Editing a nanobody against an Apea-like HEPN domain protein

A methionine, with its long, flexible, nonpolar side chain, sits on a helix near the C-terminus of the Apea-like HEPN domain-containing protein from Saccharophagus degradans. That helix and its surroundings were the target site for a 124-residue nanobody. All structures and binding effects described here were predicted by computer, and none was measured in a laboratory.

Target sequence: MKIYLSCYKCNHQKKYPSTLVDNGIYELACENGHKISICLQQTKFEQLYEISLNAIIDGYFREAVASMNAAIERFYEFYIEFVMTENKRGDTFDDVWKRVSSQSERQLGAYIFLYTLKNNRIPPLLSNNKVSFRNSVVHEGEFPTADKTTDFCKSATDVIVPVLKEMKGEWDIFRAVRIRDMTEKYGAPSLNEDVQLESPISCLEAIENGATFEQTLKMLASMRNA

Starting nanobody: QVQLQESGGGLVQAGGSLRLSCAASEHTDNLAAVGWFRQAPGKEREFVAAINTRGGSTYYADSVKGRFTISRDNAKRTQYLQMSSLKPEDTAVYYCAASFLSNVRLLERTAFYWGQGTQVTVSS

Structure prediction before any mutation:
């Protein structure tokens, strides 16, 4: 997935192509000689979600399923950190996470129990059929159809969005976890230099605010062609 | 099915004022950014003004700053463009737009809904 950077000192006059990097920090030397660092204000699960939807638009359906599965797993990690931070255990999250992070079933198990403890109900989850489909695509190399890919990604959206809306009801905690991830996990440098903060488009935000999955794909496709 | 409907356009003398309104035809859960664009004959559509529906932050094109004011009545799901000190250069079809994304600077690229447009003609 291409991303486009711009220089705020040039009033965003030109777009410079780039690709996503793990630390979320981008160095830009614009044609007018400005040298700036750009930090994307976006969590990894949001970036993987965007990659999946772009892959649907491009007809890379296996890649869309794989990226959406990664988005769900990074969402479980983010939620677990959020709950631990809410319970004043955020400082131990990295050590605890290392004990479960090697296996997807351990990650999912931790997510289910922490959500249930906090909310006194089972979280939205992928159905067994969707899990089997994901496994056949990711592990067995099945070529998914467009319809099955879209259906899987809609199911994944129904797992993420209701819970994400609940988390944003605790805004101070949500923001603290996001900032910690940006500054500690992604290696963001000191913000006392020329660091430009960017808020990329979030398809999850659109759906949180009431867009359908189909409306959101249509908006994303239209935006890419403009 | 949501539709945006503009109203309040018409003919006005230079130096005059108009107020445009834009209402949604049905409930939308939480539109996050709304705004106005205009297109004069033979020209590309251009941004006029936008407002964030939650915090009320506004953004204006340089050509209309100080003359136009955007506002939103969230209870009525209606946005308004108060246009003052109108010039012949403001003659255009005015379109409202709405997005579920809160970034008002990207409203044109991220709009989910567009109105059909209302004509504003400013005579000299």

Residues are numbered sequentially along each chain, not by an antibody scheme. The methionine is the target's Met219. In the starting model, the nanobody's CDR3 lay across it and over the nearby target residues Glu205, Ala206 and Asn209, while CDR1 and CDR2 also reached Asn209. A script chose the edits, and each step was compared with the parent, meaning the best design up to that point.

1. The edit L101I changed a CDR3 leucine that rested against the target's Ile201, Glu205, Ala206 and Met219. It was computed to be about neutral, and the starting design remained the parent. Ile101 touched only Ala206. Isoleucine is as hydrophobic as leucine but branches closer to the backbone, which may have limited its reach. The contacts do not explain why that cost so little.

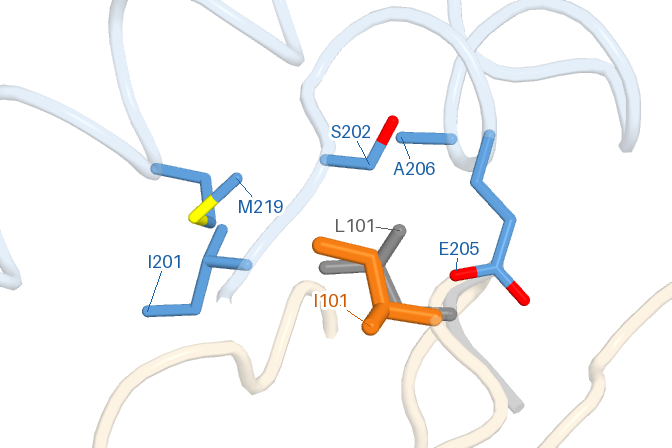
The L101I edit beside target Ile201, Glu205, Ala206 and Met219, with the old side chain in gray, the new one in orange and target residues in blue. These views use one predicted model apiece and draw its polar contacts as dashes; only those that persist from model to model count as bonds in the text.

2. F112N replaced a CDR3 phenylalanine whose ring lay among the target's Ala206, Ala211, Gln215, Thr216 and Met219. The variant was expected to be a far weaker binder and was dropped. It could not be placed reliably on the target, so there were no new contacts to read. A small polar amide was probably a poor substitute for a ring covering this largely nonpolar patch.

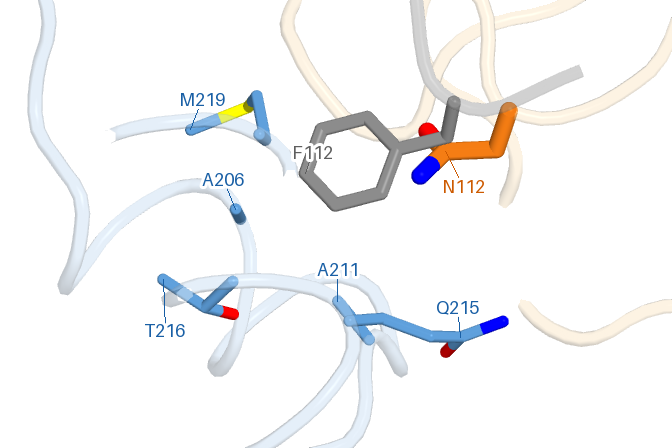
The F112N edit with target Ala206, Ala211, Gln215, Thr216 and Met219.

3. In CDR2, R54M exchanged an arginine that hydrogen-bonded to the target's Asn209. This was computed to be unfavorable, and the parent stood. Met54 found no lasting contact, consistent with a side chain that has length but no hydrogen-bond donor. CDR3 also shifted: the binder's Phe112 left Ala206 and Ala211 and picked up Lys218. The arginine may therefore have helped to position the neighboring loop.

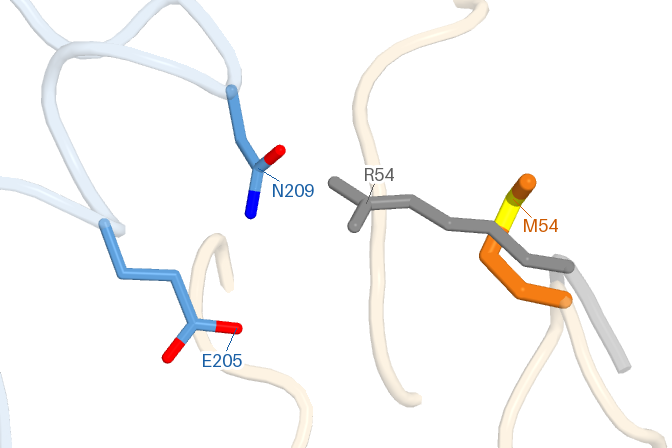
The R54M edit near target Glu205 and Asn209.

4. N30Y+F112Y introduced tyrosines in CDR1, where Asn30 leaned on the target's Asn209, and in CDR3, where Phe112 covered the patch between Ala206 and Met219. The pair was computed to be strongly unfavorable and was discarded. No dependable model of the complex emerged. A hydroxyl at 112 might have been hard to bury, or a ring at 30 might have crowded Asn209, but the two edits were not tested separately.

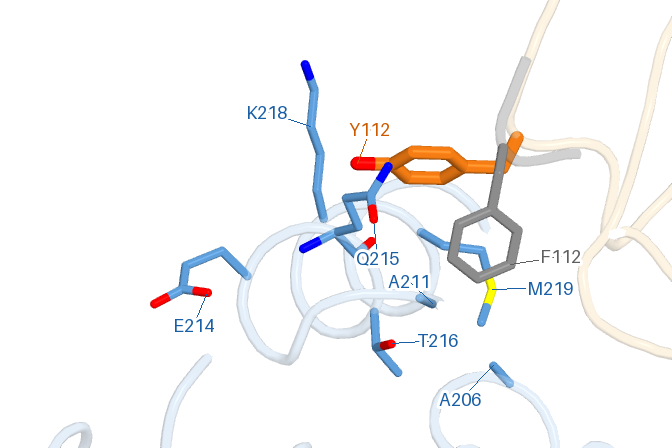
The F112Y edit laid onto the parent's pose, with target residues including Ala206, Ala211, Gln215 and Met219.

5. F112T put threonine in place of the same ring, which spanned the target's Ala206, Ala211, Gln215, Thr216 and Met219. A weaker binder was expected, so the parent was unchanged. Thr112 reached only Gln215, and the binder's Tyr113 lost its hydrogen bond to that residue. New contacts from the binder's Arg109 to Ala226 and Thr110 to Met223 did not compensate. As with asparagine, the side chain was probably too small and polar to cover the patch.

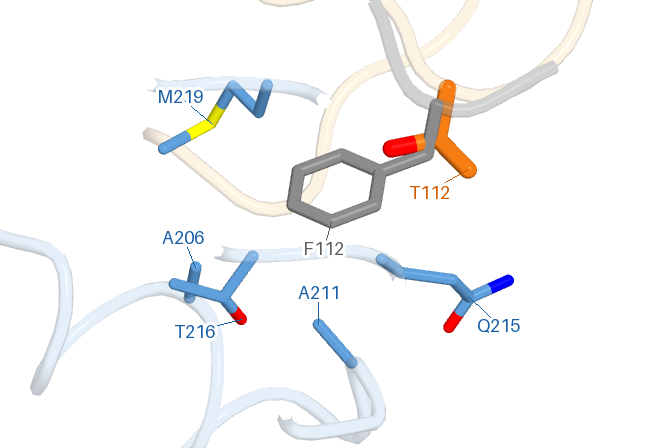
The F112T edit with target Ala206, Ala211, Gln215, Thr216 and Met219.

6. A111V enlarged a CDR3 alanine that had no consistent contact with the target. The edit was computed to be unfavorable and was not kept. Val111 did not engage the target either, but its neighbor Phe112 lost touch with the target's Ala206 and Thr216, while the binder's Arg109 gained a hydrogen bond to the backbone of Ser222. The effect looked indirect, as though the branched side chain had reshaped the loop and unseated the ring.

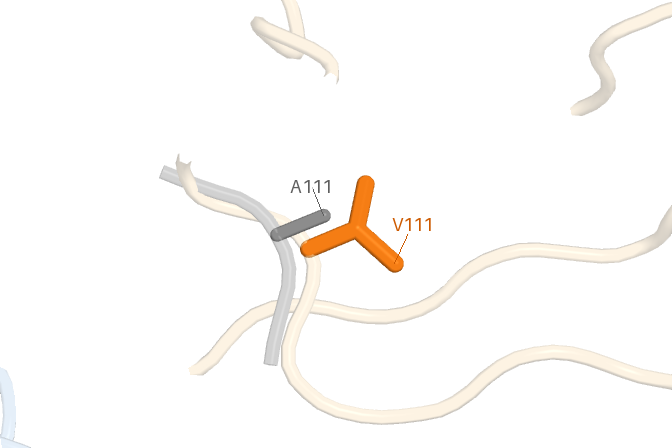
The A111V edit, with no target residue close enough to be drawn.

7. L101S+T110S shortened two CDR3 side chains: Leu101, which touched the target's Ile201, Glu205, Ala206 and Met219, and Thr110, which also rested on Met219. This design was expected to bind far more weakly and went no further. Its position on the target was uncertain. Both edits removed nonpolar surface next to the methionine, a plausible cause, although the share of each is unknown.

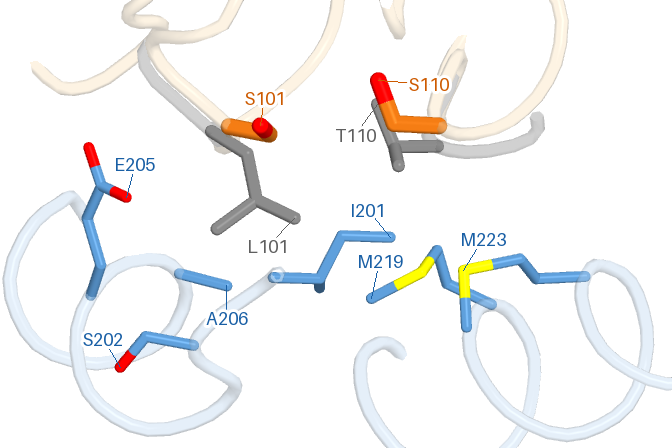
The L101S+T110S edits laid onto the parent's pose, with target residues including Ile201, Ala206, Met219 and Met223.

8. L101Y substituted an aromatic ring for the leucine lying against the target's Ile201, Glu205, Ala206 and Met219. The computed effect was negligible, and the parent was retained. Tyr101 spread over Ile201, Ser202, Cys203, Glu205 and Ala206 but missed Met219. Elsewhere, the binder's Arg109 stopped packing on Met223, Thr110 on Met219 and Phe112 on Thr216. The position apparently had room for a ring, with gains there offset along the rest of the loop.

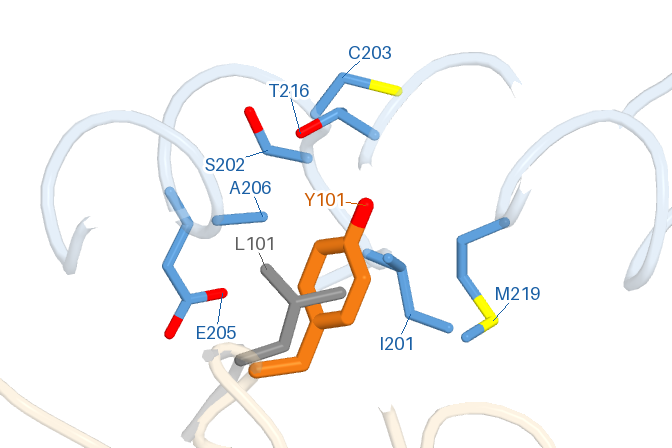
The L101Y edit with target residues including Ile201, Ser202, Cys203, Glu205 and Ala206.

9. S102Y altered a CDR3 serine that hydrogen-bonded to the target's Glu205 through both its backbone and its side chain. It was computed to be highly unfavorable and was set aside. Tyr102 kept the backbone bond, lay against Glu205 and Asn209, and hydrogen-bonded to Asn209. However, the side-chain bond to Glu205 disappeared, as did the bond from the binder's Arg54 to Asn209. The bulky ring seemed to disrupt a polar arrangement that the short serine fitted well.

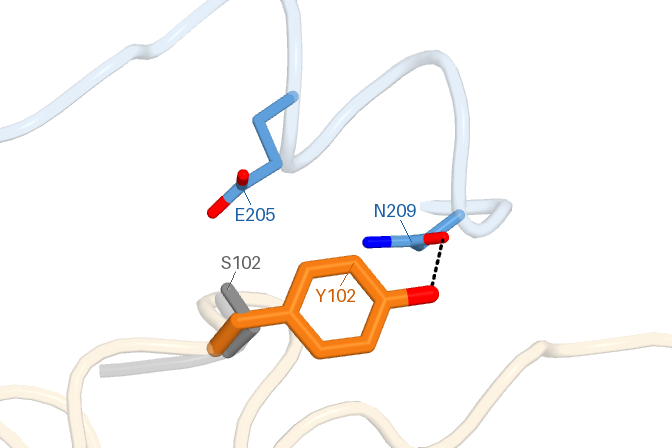
The S102Y edit beside target Glu205 and Asn209.

10. S102D+R109L changed the serine bonded to the target's Glu205, together with a CDR3 arginine that lay along Met223 and hydrogen-bonded to its backbone. The result was expected to be a much weaker binder and was not carried forward. The prediction offered no trustworthy binding geometry. Aspartate would put a negative charge beside Glu205, and leucine could not supply the arginine's hydrogen bond. Either or both could have been responsible.

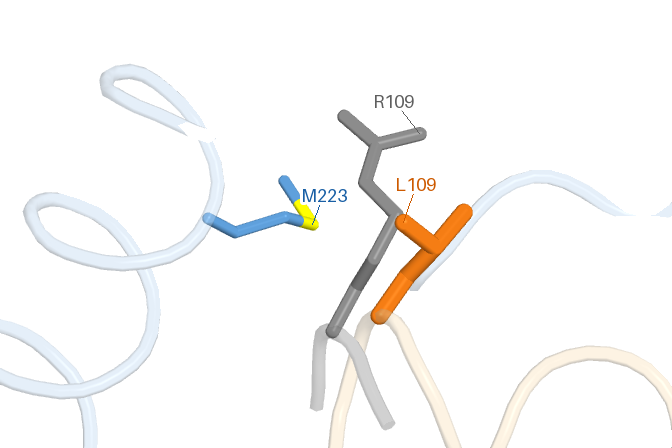
The R109L edit laid onto the parent's pose, beside target Met223.

11. F100Y+L106N made two changes in CDR3. Phe100 covered the target's Ala206, Asn209, Gly210 and Ala211, with a backbone hydrogen bond to Asn209, while Leu106 only grazed Ile201. Together the edits were computed to be favorable, and this design became the parent. Tyr100 preserved the phenylalanine's contacts, and Asn106 settled against Ile201. Keeping a flat ring over the small residues while making a lightly buried position polar may have suited the site, but neither edit could be credited alone.

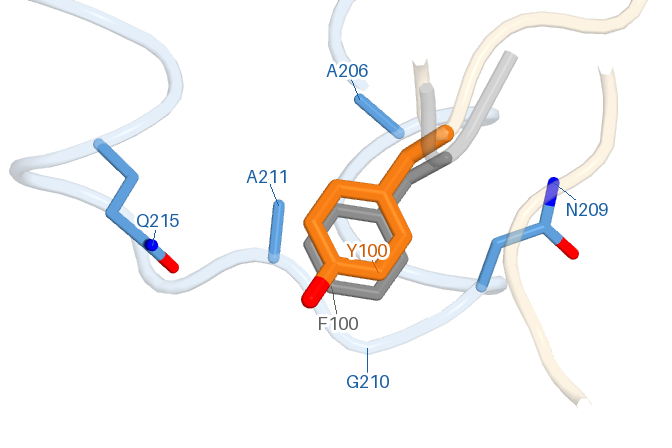
The F100Y edit with target Ala206, Asn209, Gly210, Ala211 and Gln215.

12. L101I came up again in the new parent, where Leu101 touched the target's Glu205, Ala206 and Met219. This time a stronger binder was expected, and the edit was carried forward. Ile101 fitted against Ile201, Ala206 and Met219, an entirely hydrophobic set of partners. The binder's Thr110 left Met219, but Tyr59 in CDR2 now met the target's Asn11 and His12 and hydrogen-bonded to the Asn11 backbone. The contrast with step 1 suggested that the earlier pair of edits had changed how isoleucine could sit.

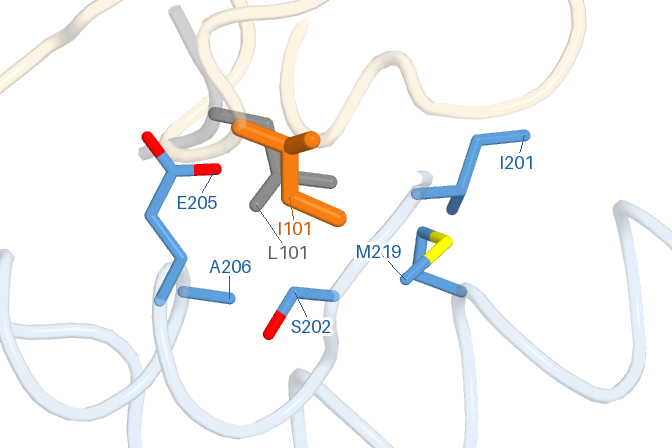
The L101I edit with target Ile201, Ser202, Glu205, Ala206 and Met219.

13. Y100R+I101V replaced the binder's ring over the target's Ala206, Asn209, Gly210 and Ala211, and trimmed the isoleucine against Ile201, Ala206 and Met219. The combination was computed to be very unfavorable, leaving the parent in place. No convincing arrangement of the complex was found. A flexible, charged arginine would cover the small residues poorly, and valine might fall short of its hydrophobic partners, but their effects could not be separated.

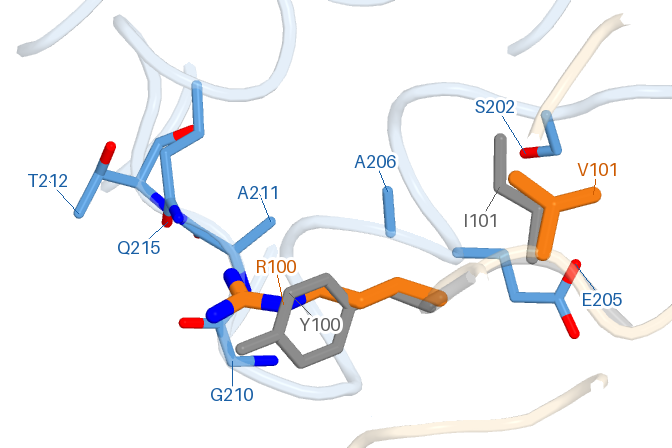
The Y100R+I101V edits laid onto the parent's pose, with target residues including Glu205, Ala206, Gly210 and Ala211.

14. R109W exchanged the CDR3 arginine, which in this parent rested on the target's Tyr4 and Met223. The variant was expected to be a weaker binder and was not adopted. Trp109 lay against Lys15 and Met223, and the binder's Asn106 gained a hydrogen bond to Lys15. Meanwhile, Ile101 lost Ile201, and the binder's Arg105 lost its backbone bond to Lys15. The rigid indole may have displaced parts of the loop that a flexible arginine left undisturbed.

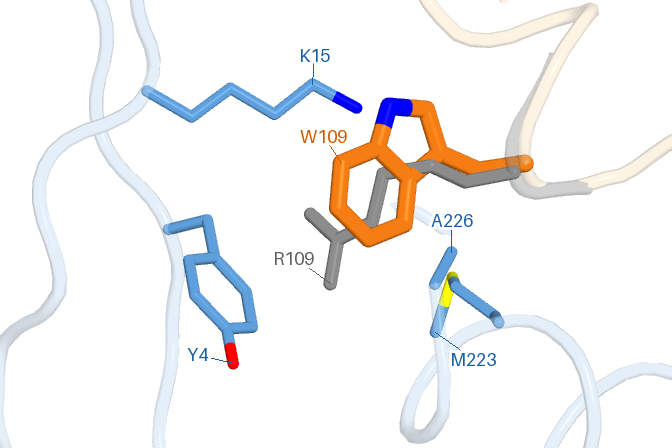
The R109W edit with target Tyr4, Lys15, Met223 and Ala226.

15. R105Y changed a CDR3 arginine that lay against and hydrogen-bonded to the target's His12, formed a salt bridge with Glu198, and bonded to Lys15 through its backbone. The edit was computed to be favorable, and the variant became the parent. Tyr105 kept the His12 packing and the backbone bond. The hydrogen bond to His12 and the salt bridge were lost, along with the contact between the binder's Arg109 and Tyr4. An aromatic ring may pair better with histidine, but the contacts alone do not account for the gain.

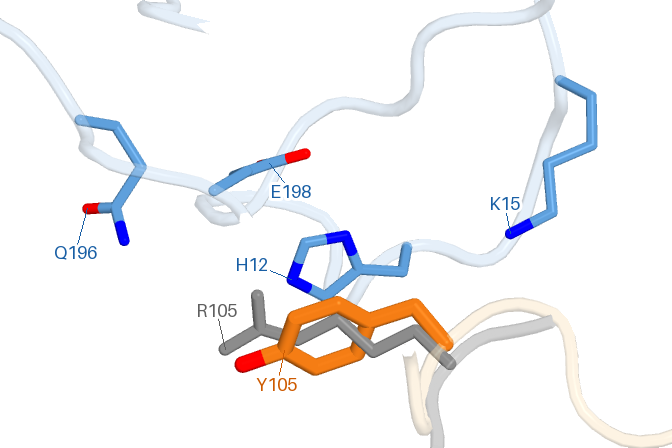
The R105Y edit with target His12, Lys15, Gln196 and Glu198.

The best design overall came from step 15 and carried F100Y+L101I+R105Y+L106N. It was expected to be a far stronger binder than the starting nanobody, and its interface was modelled with confidence.

Final nanobody: QVQLQESGGGLVQAGGSLRLSCAASEHTDNLAAVGWFRQAPGKEREFVAAINTRGGSTYYADSVKGRFTISRDNAKRTQYLQMSSLKPEDTAVYYCAASYISNVYNLERTAFYWGQGTQVTVSS

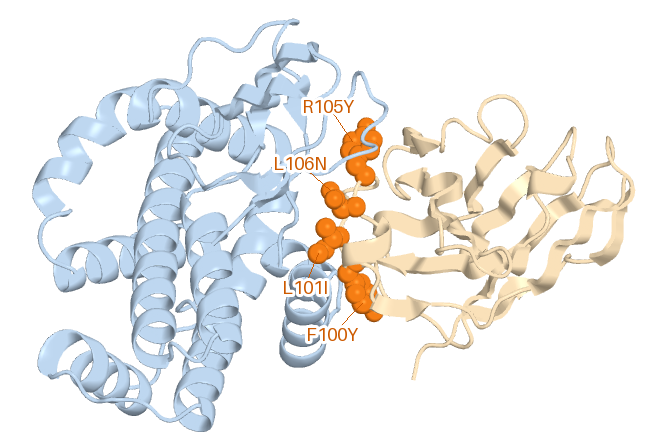
The final complex, with the target in pale blue, the binder in pale orange and the side chains that differ from the start as orange spheres.

For this target, the predictions favored a CDR3 that covers the nonpolar surface around Ala206 and Met219. They favored phenylalanine at binder position 112, an aromatic ring at 100 over Gly210 and Ala211, and a sizable hydrophobic side chain at 101, where isoleucine did best once Tyr100 and Asn106 were present. At the polar margin, they favored a small hydrogen-bond donor at 102 for the target's Glu205 and arginine at 54 for Asn209, with alanine at 111 and arginine at 109 retained. The best model also engaged the target's loop from Asn11 to Lys15, through the binder's Tyr59, Tyr105 and Asn106 and framework residues Tyr60, Asp62 and Lys65.

The predictions argued against small polar side chains at binder position 112, removing the donor at 54, and adding bulk at 102, 109 or 111. Charged residues at 100 or 102, serine or valine at 101, and tyrosine at 30 or 112 deserve caution, although each was tested only alongside another edit.